# Editing a nanobody against a DinB-like protein

The starting design is a nanobody lying across the helices of its target, a DinB-like domain-containing protein.

Target sequence: MTQHIFEFIINSRKGFLRLIDDLSLEELNQIPDGFNNNIFWNFSHIVVSTQTLSYVRTGIRADTSGVKYNEDYKKDTKPTRTVTQEEVYEFKTLALSTIEQIQSDYDKGIFNTITPYSTATYGSEMNTIEEVLIATLSHDNLHWGYAQAQRRVIKNIK

Starting nanobody, numbered sequentially along the chain: EVQLVESGGGVVQPGGSLRLSCAASGSISRFSTMAWYRQAPGKQRELVALIDSRGLTFSADSVKGRFTISRVNAKDTVYLQMNSLRPEDTALYYCYMIAGRVAGTVHYWGQGTLVTVSS

This is the structural model for those sequences.
Amino acid sequence: MTQHIFEFIINSRKGFLRLIDDLSLEELNQIPDGFNNNIFWNFSHIVVSTQTLSYVRTGIRADTSGVKYNEDYKKDTKPTRTVTQEEVYEFKTLALSTIEQIQSDYDKGIFNTITPYSTATYGSEMNTIEEVLIATLSHDNLHWGYAQAQRRVIKNIK
Amino acid sequence: EVQLVESGGGVVQPGGSLRLSCAASGSISRFSTMAWYRQAPGKQRELVALIDSRGLTFSADSVKGRFTISRVNAKDTVYLQMNSLRPEDTALYYCYMIAGRVAGTVHYWGQGTLVTVSS
Repeated sequence: MTQHIFEFIINSRKGFLRLIDDLSLEELNQIPDGFNNNIFWNFSHIVVSTQTLSYVRTGIRADTSGVKYNEDYKKDTKPTRTVTQEEVYEFKTLALSTIEQIQSDYDKGIFNTITPYSTATYGSEMNTIEEVLIATLSHDNLHWGYAQAQRRVIKNIK
Repeated sequence: EVQLVESGGGVVQPGGSLRLSCAASGSISRFSTMAWYRQAPGKQRELVALIDSRGLTFSADSVKGRFTISRVNAKDTVYLQMNSLRPEDTALYYCYMIAGRVAGTVHYWGQGTLVTVSS
């Protein structure tokens, strides 16, 4: 069960990475009509959110001070600056490397005891890291699907 | 604190093969993801392939089935085996590495190695 959860998360990250791989910096930064954010925000948001959901909300880390880019991409943010090409390269790599980190820590028993919590989006209390990872998979796919819609608008696909 | 040195670039005919190497030196974090990017004249730099420290890989659709990324952790070296080369693979190939956890990640670029596929 747990290896399938990681496989699905990895496959979603790869799918999102393929979605953006052929997009220009301009396209990644564009906020399409009817939207409040852009494709790159949705991509970076899942990377940042996974860190907070897995390590901070669970009590493994004390706070978000160690989550790079959290203030740019956490819940309830939107693009306020043009993202640089270097930041794009960084996040393309982080999309998969951050899942490797979680999987390595899982194998080491780092998550054997977590602080239970719930989110407004899912409502249910999560008592184990496996439940957090199921929520992560759902969250990643939500933003990937949102970015797919944004891509259709940017590429003018009816 | 980390230096990346690429090698293995050169001129090759269509259908040929090359193997690129990138050696990392210095203090390398246990959690490192290494990648190859390329930039053809007049184009943006694009991801070719990446590999994490446990061997999970991703390859761009344009090279899938033709290029294979691999690494030898004991040597801190990543390789790109390029088979069935095409003129459109002509580019400057850059090694890239992200090291550390997200909280303390740093990234490094190599200087690049030129691959020319000429008909």

Its CDR2 loop meets target Lys14, Arg18 and Glu100, while CDR3 and nearby framework residues cover the target helix bearing Glu86, Tyr89, Glu90 and Thr93. All structures and binding changes here are computed predictions, not observations. Each variant is made from, and compared with, the running best.

## Ile98Tyr

What happens when tyrosine replaces this CDR3 isoleucine?

Result: The variant is far less likely to bind, by the model. Isoleucine rests against target Glu90, Thr93 and Leu94. Tyrosine yields no reliable pose, so the contacts offer no explanation.

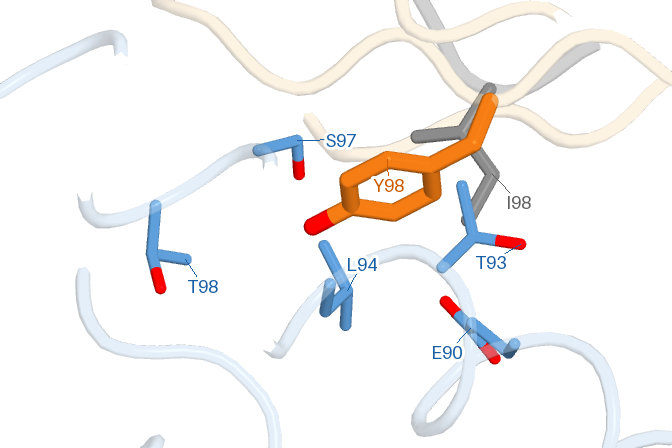
Ile98Tyr overlaid on the earlier pose near target Glu90, Thr93 and Leu94, with the old side chain gray, the new orange and the target blue. The close-ups each come from a single predicted structure, whose polar contacts are dashed; the discussion ignores those that don't recur across predictions.

## Ser59Trp and Arg101Trp

How do tryptophans fare in CDR2 and CDR3?

Result: The pair is expected to hurt. Ser59's backbone hydrogen bond to target Arg18 goes, with nothing lasting in its place. Trp101 lies against target Gln51, Arg61 and Gln101 but gives up arginine's salt bridge to target Asp105. Either loss could matter.

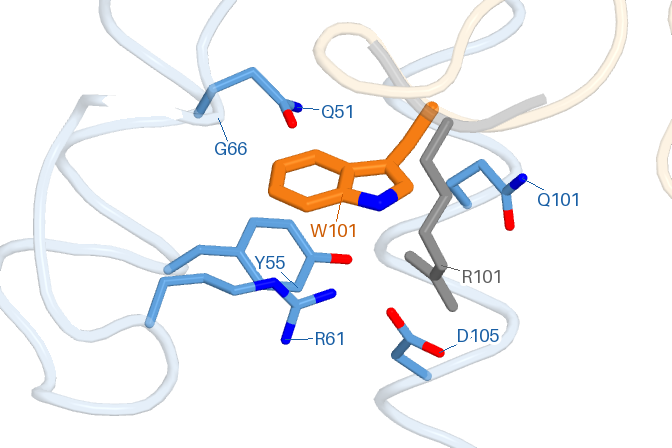
Arg101Trp beside target Gln51, Arg61, Gln101 and Asp105.

## Asp52Arg and Tyr96Phe

What follows from reversing a CDR2 charge and removing a CDR3 hydroxyl?

Result: This is a much poorer predicted binder. Asp52 sits by target Glu100, and Tyr96 against target Tyr89. Arginine might seem to complement the glutamate, but no dependable pose emerges, and neither edit can be singled out.

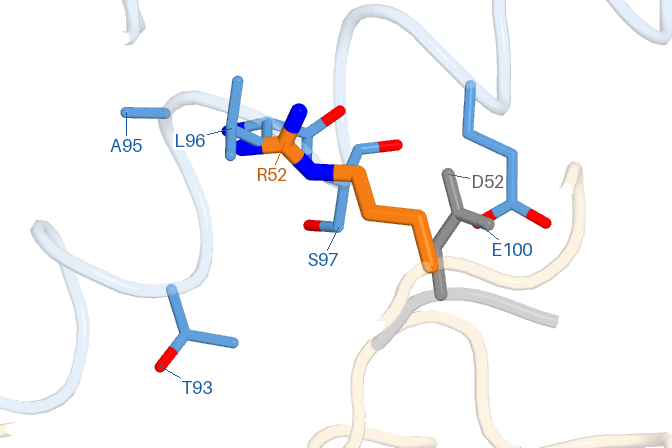
Asp52Arg overlaid on the earlier pose near target Leu96, Ser97 and Glu100.

## Thr57Leu

What does leucine do at this CDR2 position?

Result: It is expected to hurt badly. Thr57's backbone hydrogen-bonds to target Lys14, which leucine only grazes. Binder Phe31 and Tyr96 also lose contact with target Ser104 and Tyr89, respectively, suggesting a disturbance beyond the loop.

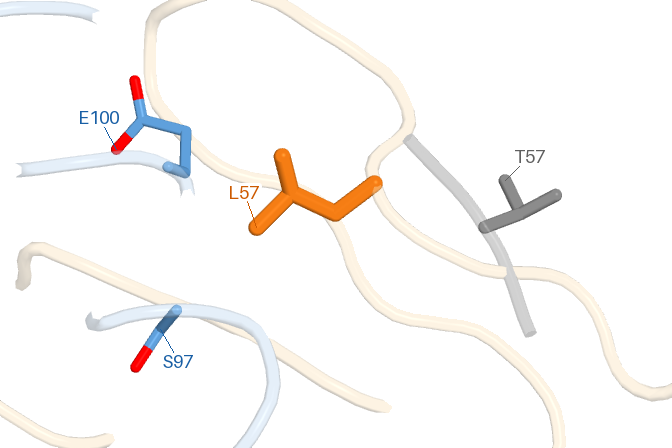
Thr57Leu with target Ser97 and Glu100.

## Thr33Ala and Ser53Tyr

What if a CDR1 side chain shrinks while one in CDR2 grows?

Result: By the model, binding becomes far less likely. Thr33 touches target Thr93, and Ser53 hydrogen-bonds to target Glu100 through backbone and side chain. The variant has no trustworthy pose, leaving the cause unresolved.

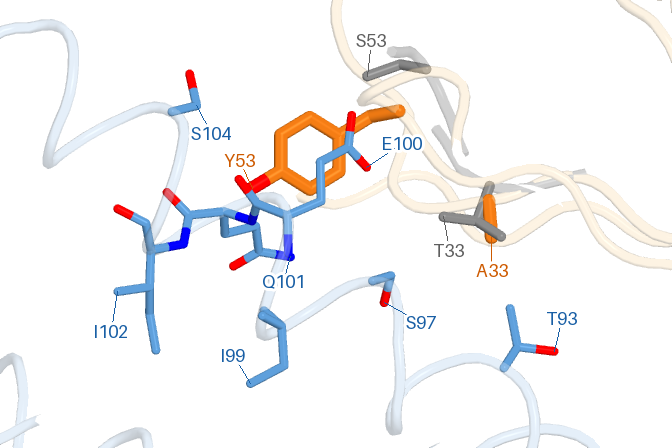
Ser53Tyr and Thr33Ala overlaid on the earlier pose near target Thr93 and Glu100.

## Asp52Tyr and Arg101Lys

How does an aromatic ring in CDR2 combine with lysine in CDR3?

Result: Predicted binding is about unchanged. Tyr52 removes the like-charge pairing with target Glu100, spreads over target Thr93, Leu96 and Ser97, and hydrogen-bonds to the target's Lys92 backbone. Lys101 keeps no steady contact, losing the bridge to target Asp105. Gain and loss may cancel.

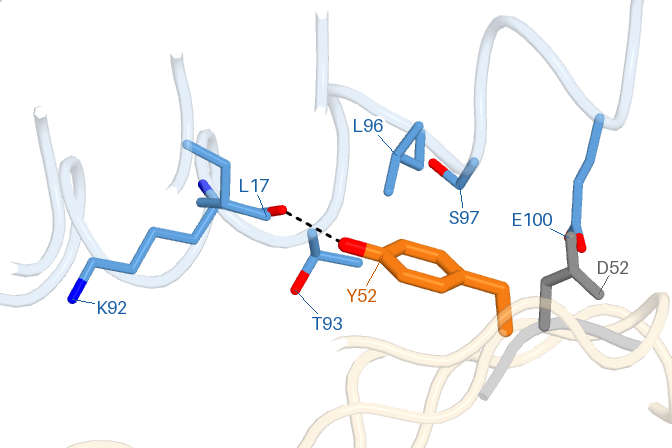
Asp52Tyr among target Lys92, Thr93, Leu96, Ser97 and Glu100.

## Tyr96Gly

What comes of removing this CDR3 side chain?

Result: The variant is a far poorer predicted binder. The ring that meets target Tyr89 is gone, and no reliable pose remains. Lost packing or a more flexible backbone could be responsible.

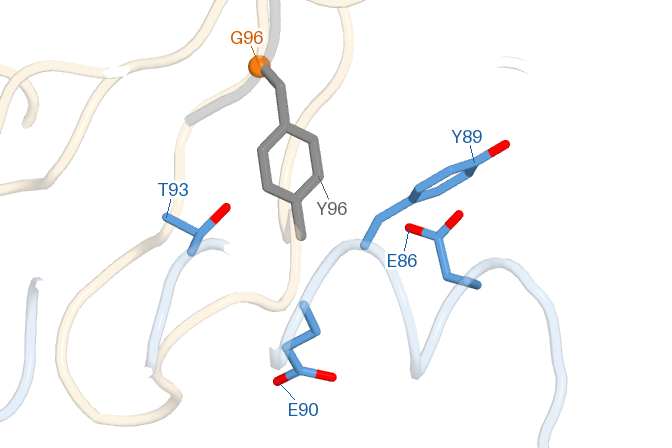
Tyr96Gly overlaid on the earlier pose near target Glu86, Tyr89 and Thr93.

## Phe58Asp and Tyr96Arg

What happens when charges replace rings in CDR2 and CDR3?

Result: The model finds binding about equally likely, though in a different pose. Phe58 lies on target Lys14, Leu17 and Arg18, whereas Asp58 hydrogen-bonds to target Tyr89. Arg96 trades tyrosine's packing on Tyr89 for a salt bridge with target Glu86. This says little about either edit in the original pose.

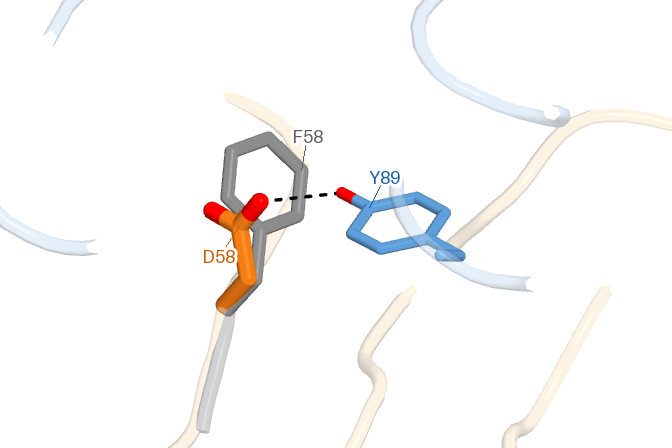
Phe58Asp near target Tyr89, with the old binder overlaid on the new pose.

## Ser53Gly and Thr57Glu

How does CDR2 respond to glycine and glutamate?

Result: Binding is less likely, by the model. The backbone bonds to target Glu100 and Lys14 survive, but Ser53's side-chain bond to Glu100 disappears, as does binder Thr105's bond to target Glu90. The serine hydroxyl may matter, though it is not tested alone.

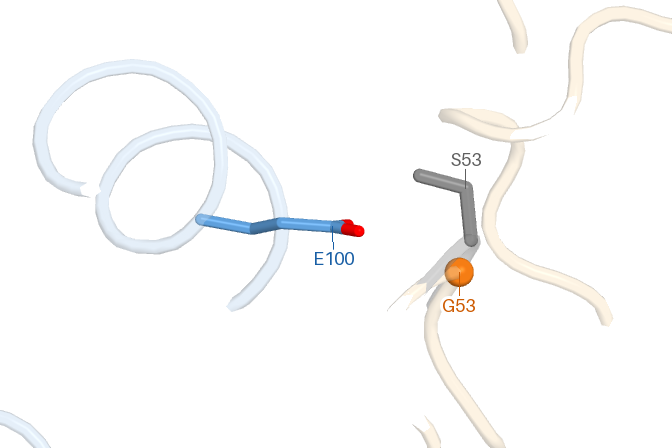
Ser53Gly beside target Glu100.

## Asp52Thr

What does threonine do in place of this CDR2 aspartate?

Result: The edit is expected to help, and this variant becomes the running best. Threonine still touches target Glu100 but offers it a hydrogen bond instead of a repelling charge. That apparently outweighs binder Tyr96's lost contact with target Tyr89.

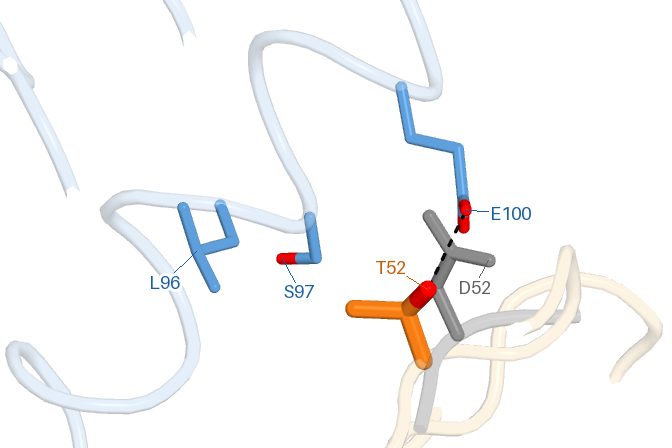
Asp52Thr beside target Leu96, Ser97 and Glu100.

## Arg30Tyr and Thr52Gln

How do tyrosine in CDR1 and glutamine in CDR2 fare?

Result: Together they make a much poorer predicted binder. Tyr30 ends arginine's like-charge pairing with target Lys108 but finds no lasting partner. Gln52 touches target Leu96, Ser97 and Glu100 without threonine's hydrogen bond, and binder Arg101 loses its bridge to target Asp105. These polar losses may contribute.

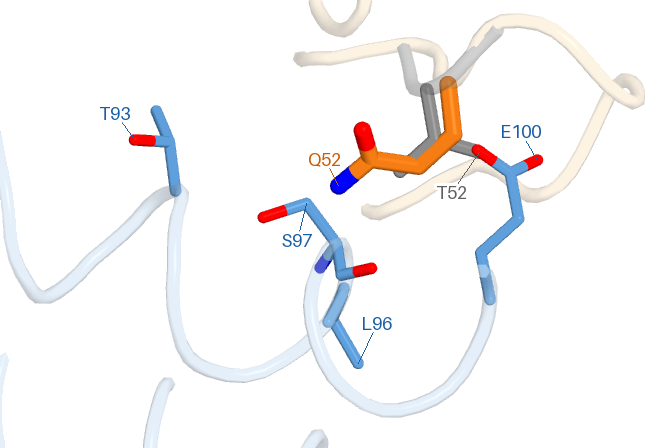
Thr52Gln near target Leu96, Ser97 and Glu100.

## Leu56Ile and His107Lys

What follows from isoleucine in CDR2 and lysine in CDR3?

Result: The variant is more likely to bind, by the model, and both edits join the running best. Ile56 keeps leucine's contact with target Ile10, and binder Thr52 now reaches target Leu96. Where His107 only brushes target Glu86 and Glu90, Lys107 forms a salt bridge with Glu90. Charge pairing is a plausible cause, but neither edit is isolated.

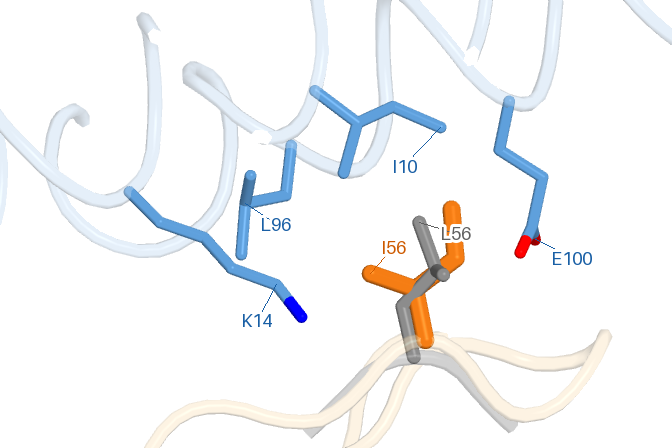
Leu56Ile near target Ile10, Lys14 and Leu96.

## Ser53Arg and Tyr96Arg

What do arginines in CDR2 and CDR3 bring?

Result: They are expected to hurt. Arg53 keeps only the backbone bond to target Glu100. Tyr96, by now resting on target Thr93, gives way to an arginine bridging to target Glu86, as binder Lys107 also does. The new bridges apparently fail to repay the lost hydroxyl bond and packing.

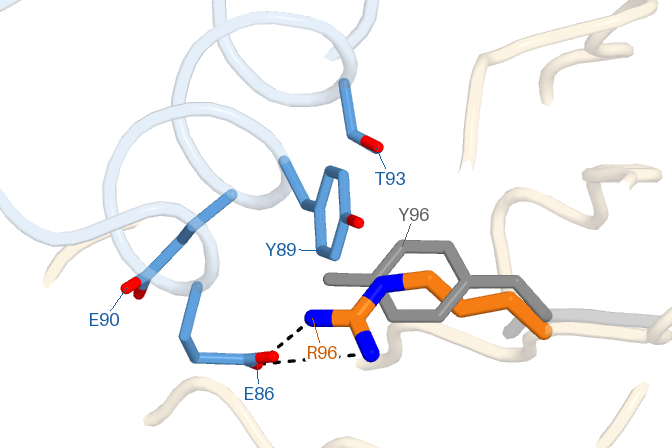
Tyr96Arg near target Glu86, Tyr89, Glu90 and Thr93.

## Phe58Tyr and Thr105Leu

What if CDR2 gains a hydroxyl and CDR3 loses one?

Result: Predicted binding is far poorer. Tyr58 hydrogen-bonds to target Asp21 and keeps Leu17, but leaves Lys14 and Arg18. Leu105 forfeits threonine's bond to target Glu90 and merely skims the helix. Binder Ser59 and Asp61 also lose their polar links to target Arg18, suggesting a loosened interface.

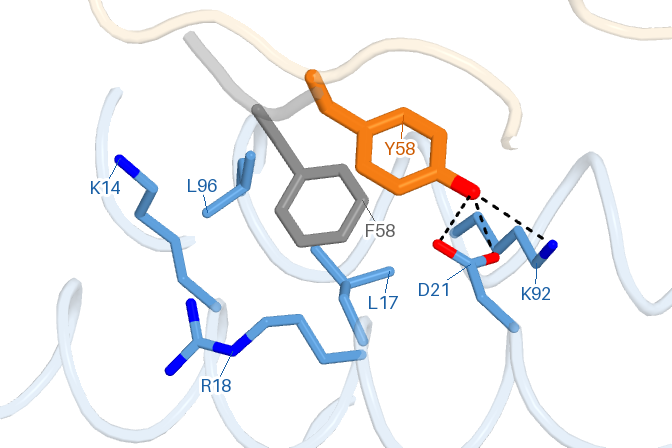
Phe58Tyr near target Lys14, Leu17, Arg18 and Asp21.

## Phe58Tyr and Ile98Tyr

How do tyrosines in CDR2 and CDR3 behave together?

Result: This is a better predicted binder and becomes the running best. Tyr58 retains phenylalanine's packing on target Lys14, Leu17 and Arg18, adding hydrogen bonds to Asp21 and the Arg18 backbone. Tyr98 keeps isoleucine's contacts with target Glu90 and Thr93, reaches Leu94 and hydrogen-bonds to Glu90. Each edit appeared earlier in a much poorer variant, so their value seems to depend on the surrounding sequence.

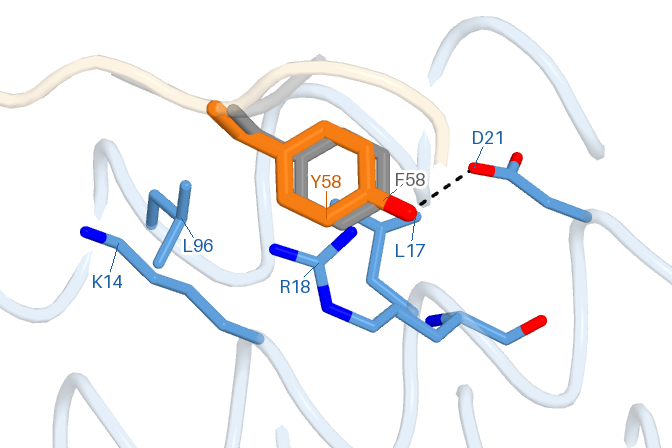
Phe58Tyr against target Lys14, Leu17, Arg18 and Asp21.

## What the target wants

The overall best carries Asp52Thr, Leu56Ile, Phe58Tyr, Ile98Tyr and His107Lys. It is a far better predicted binder than the start, with a confidently modelled interface.

Final sequence: EVQLVESGGGVVQPGGSLRLSCAASGSISRFSTMAWYRQAPGKQRELVALITSRGITYSADSVKGRFTISRVNAKDTVYLQMNSLRPEDTALYYCYMYAGRVAGTVKYWGQGTLVTVSS

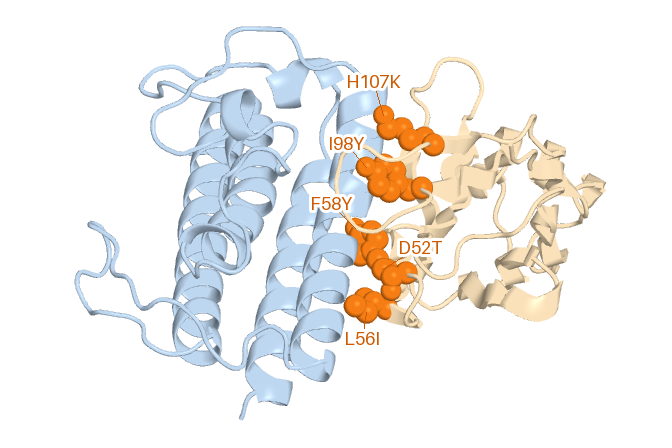
The final complex, with the target pale blue, the binder pale orange and changed side chains as orange spheres.

The predictions favor small hydroxyl side chains at binder positions 52 and 53, bonding to target Glu100. Further along CDR2, they favor Ile56 against target Ile10, Thr57 with its backbone bond to target Lys14, and Tyr58 covering target Leu17 and Arg18 while bonding to Asp21.

In CDR3, they favor Lys107 and, in this setting, Tyr98 as polar partners for target Glu90. Binder Arg101 ends up bridging to target Glu100, while binder Tyr37, Arg45, Tyr96 and Trp109 gather around target Tyr89.

The predictions argue against an acid at binder position 52, leucine at 57 and glycine at 96. Variants that break the hydrogen bonds to target Arg18 in the original pose also fare poorly, and an added salt bridge does not guarantee a predicted gain.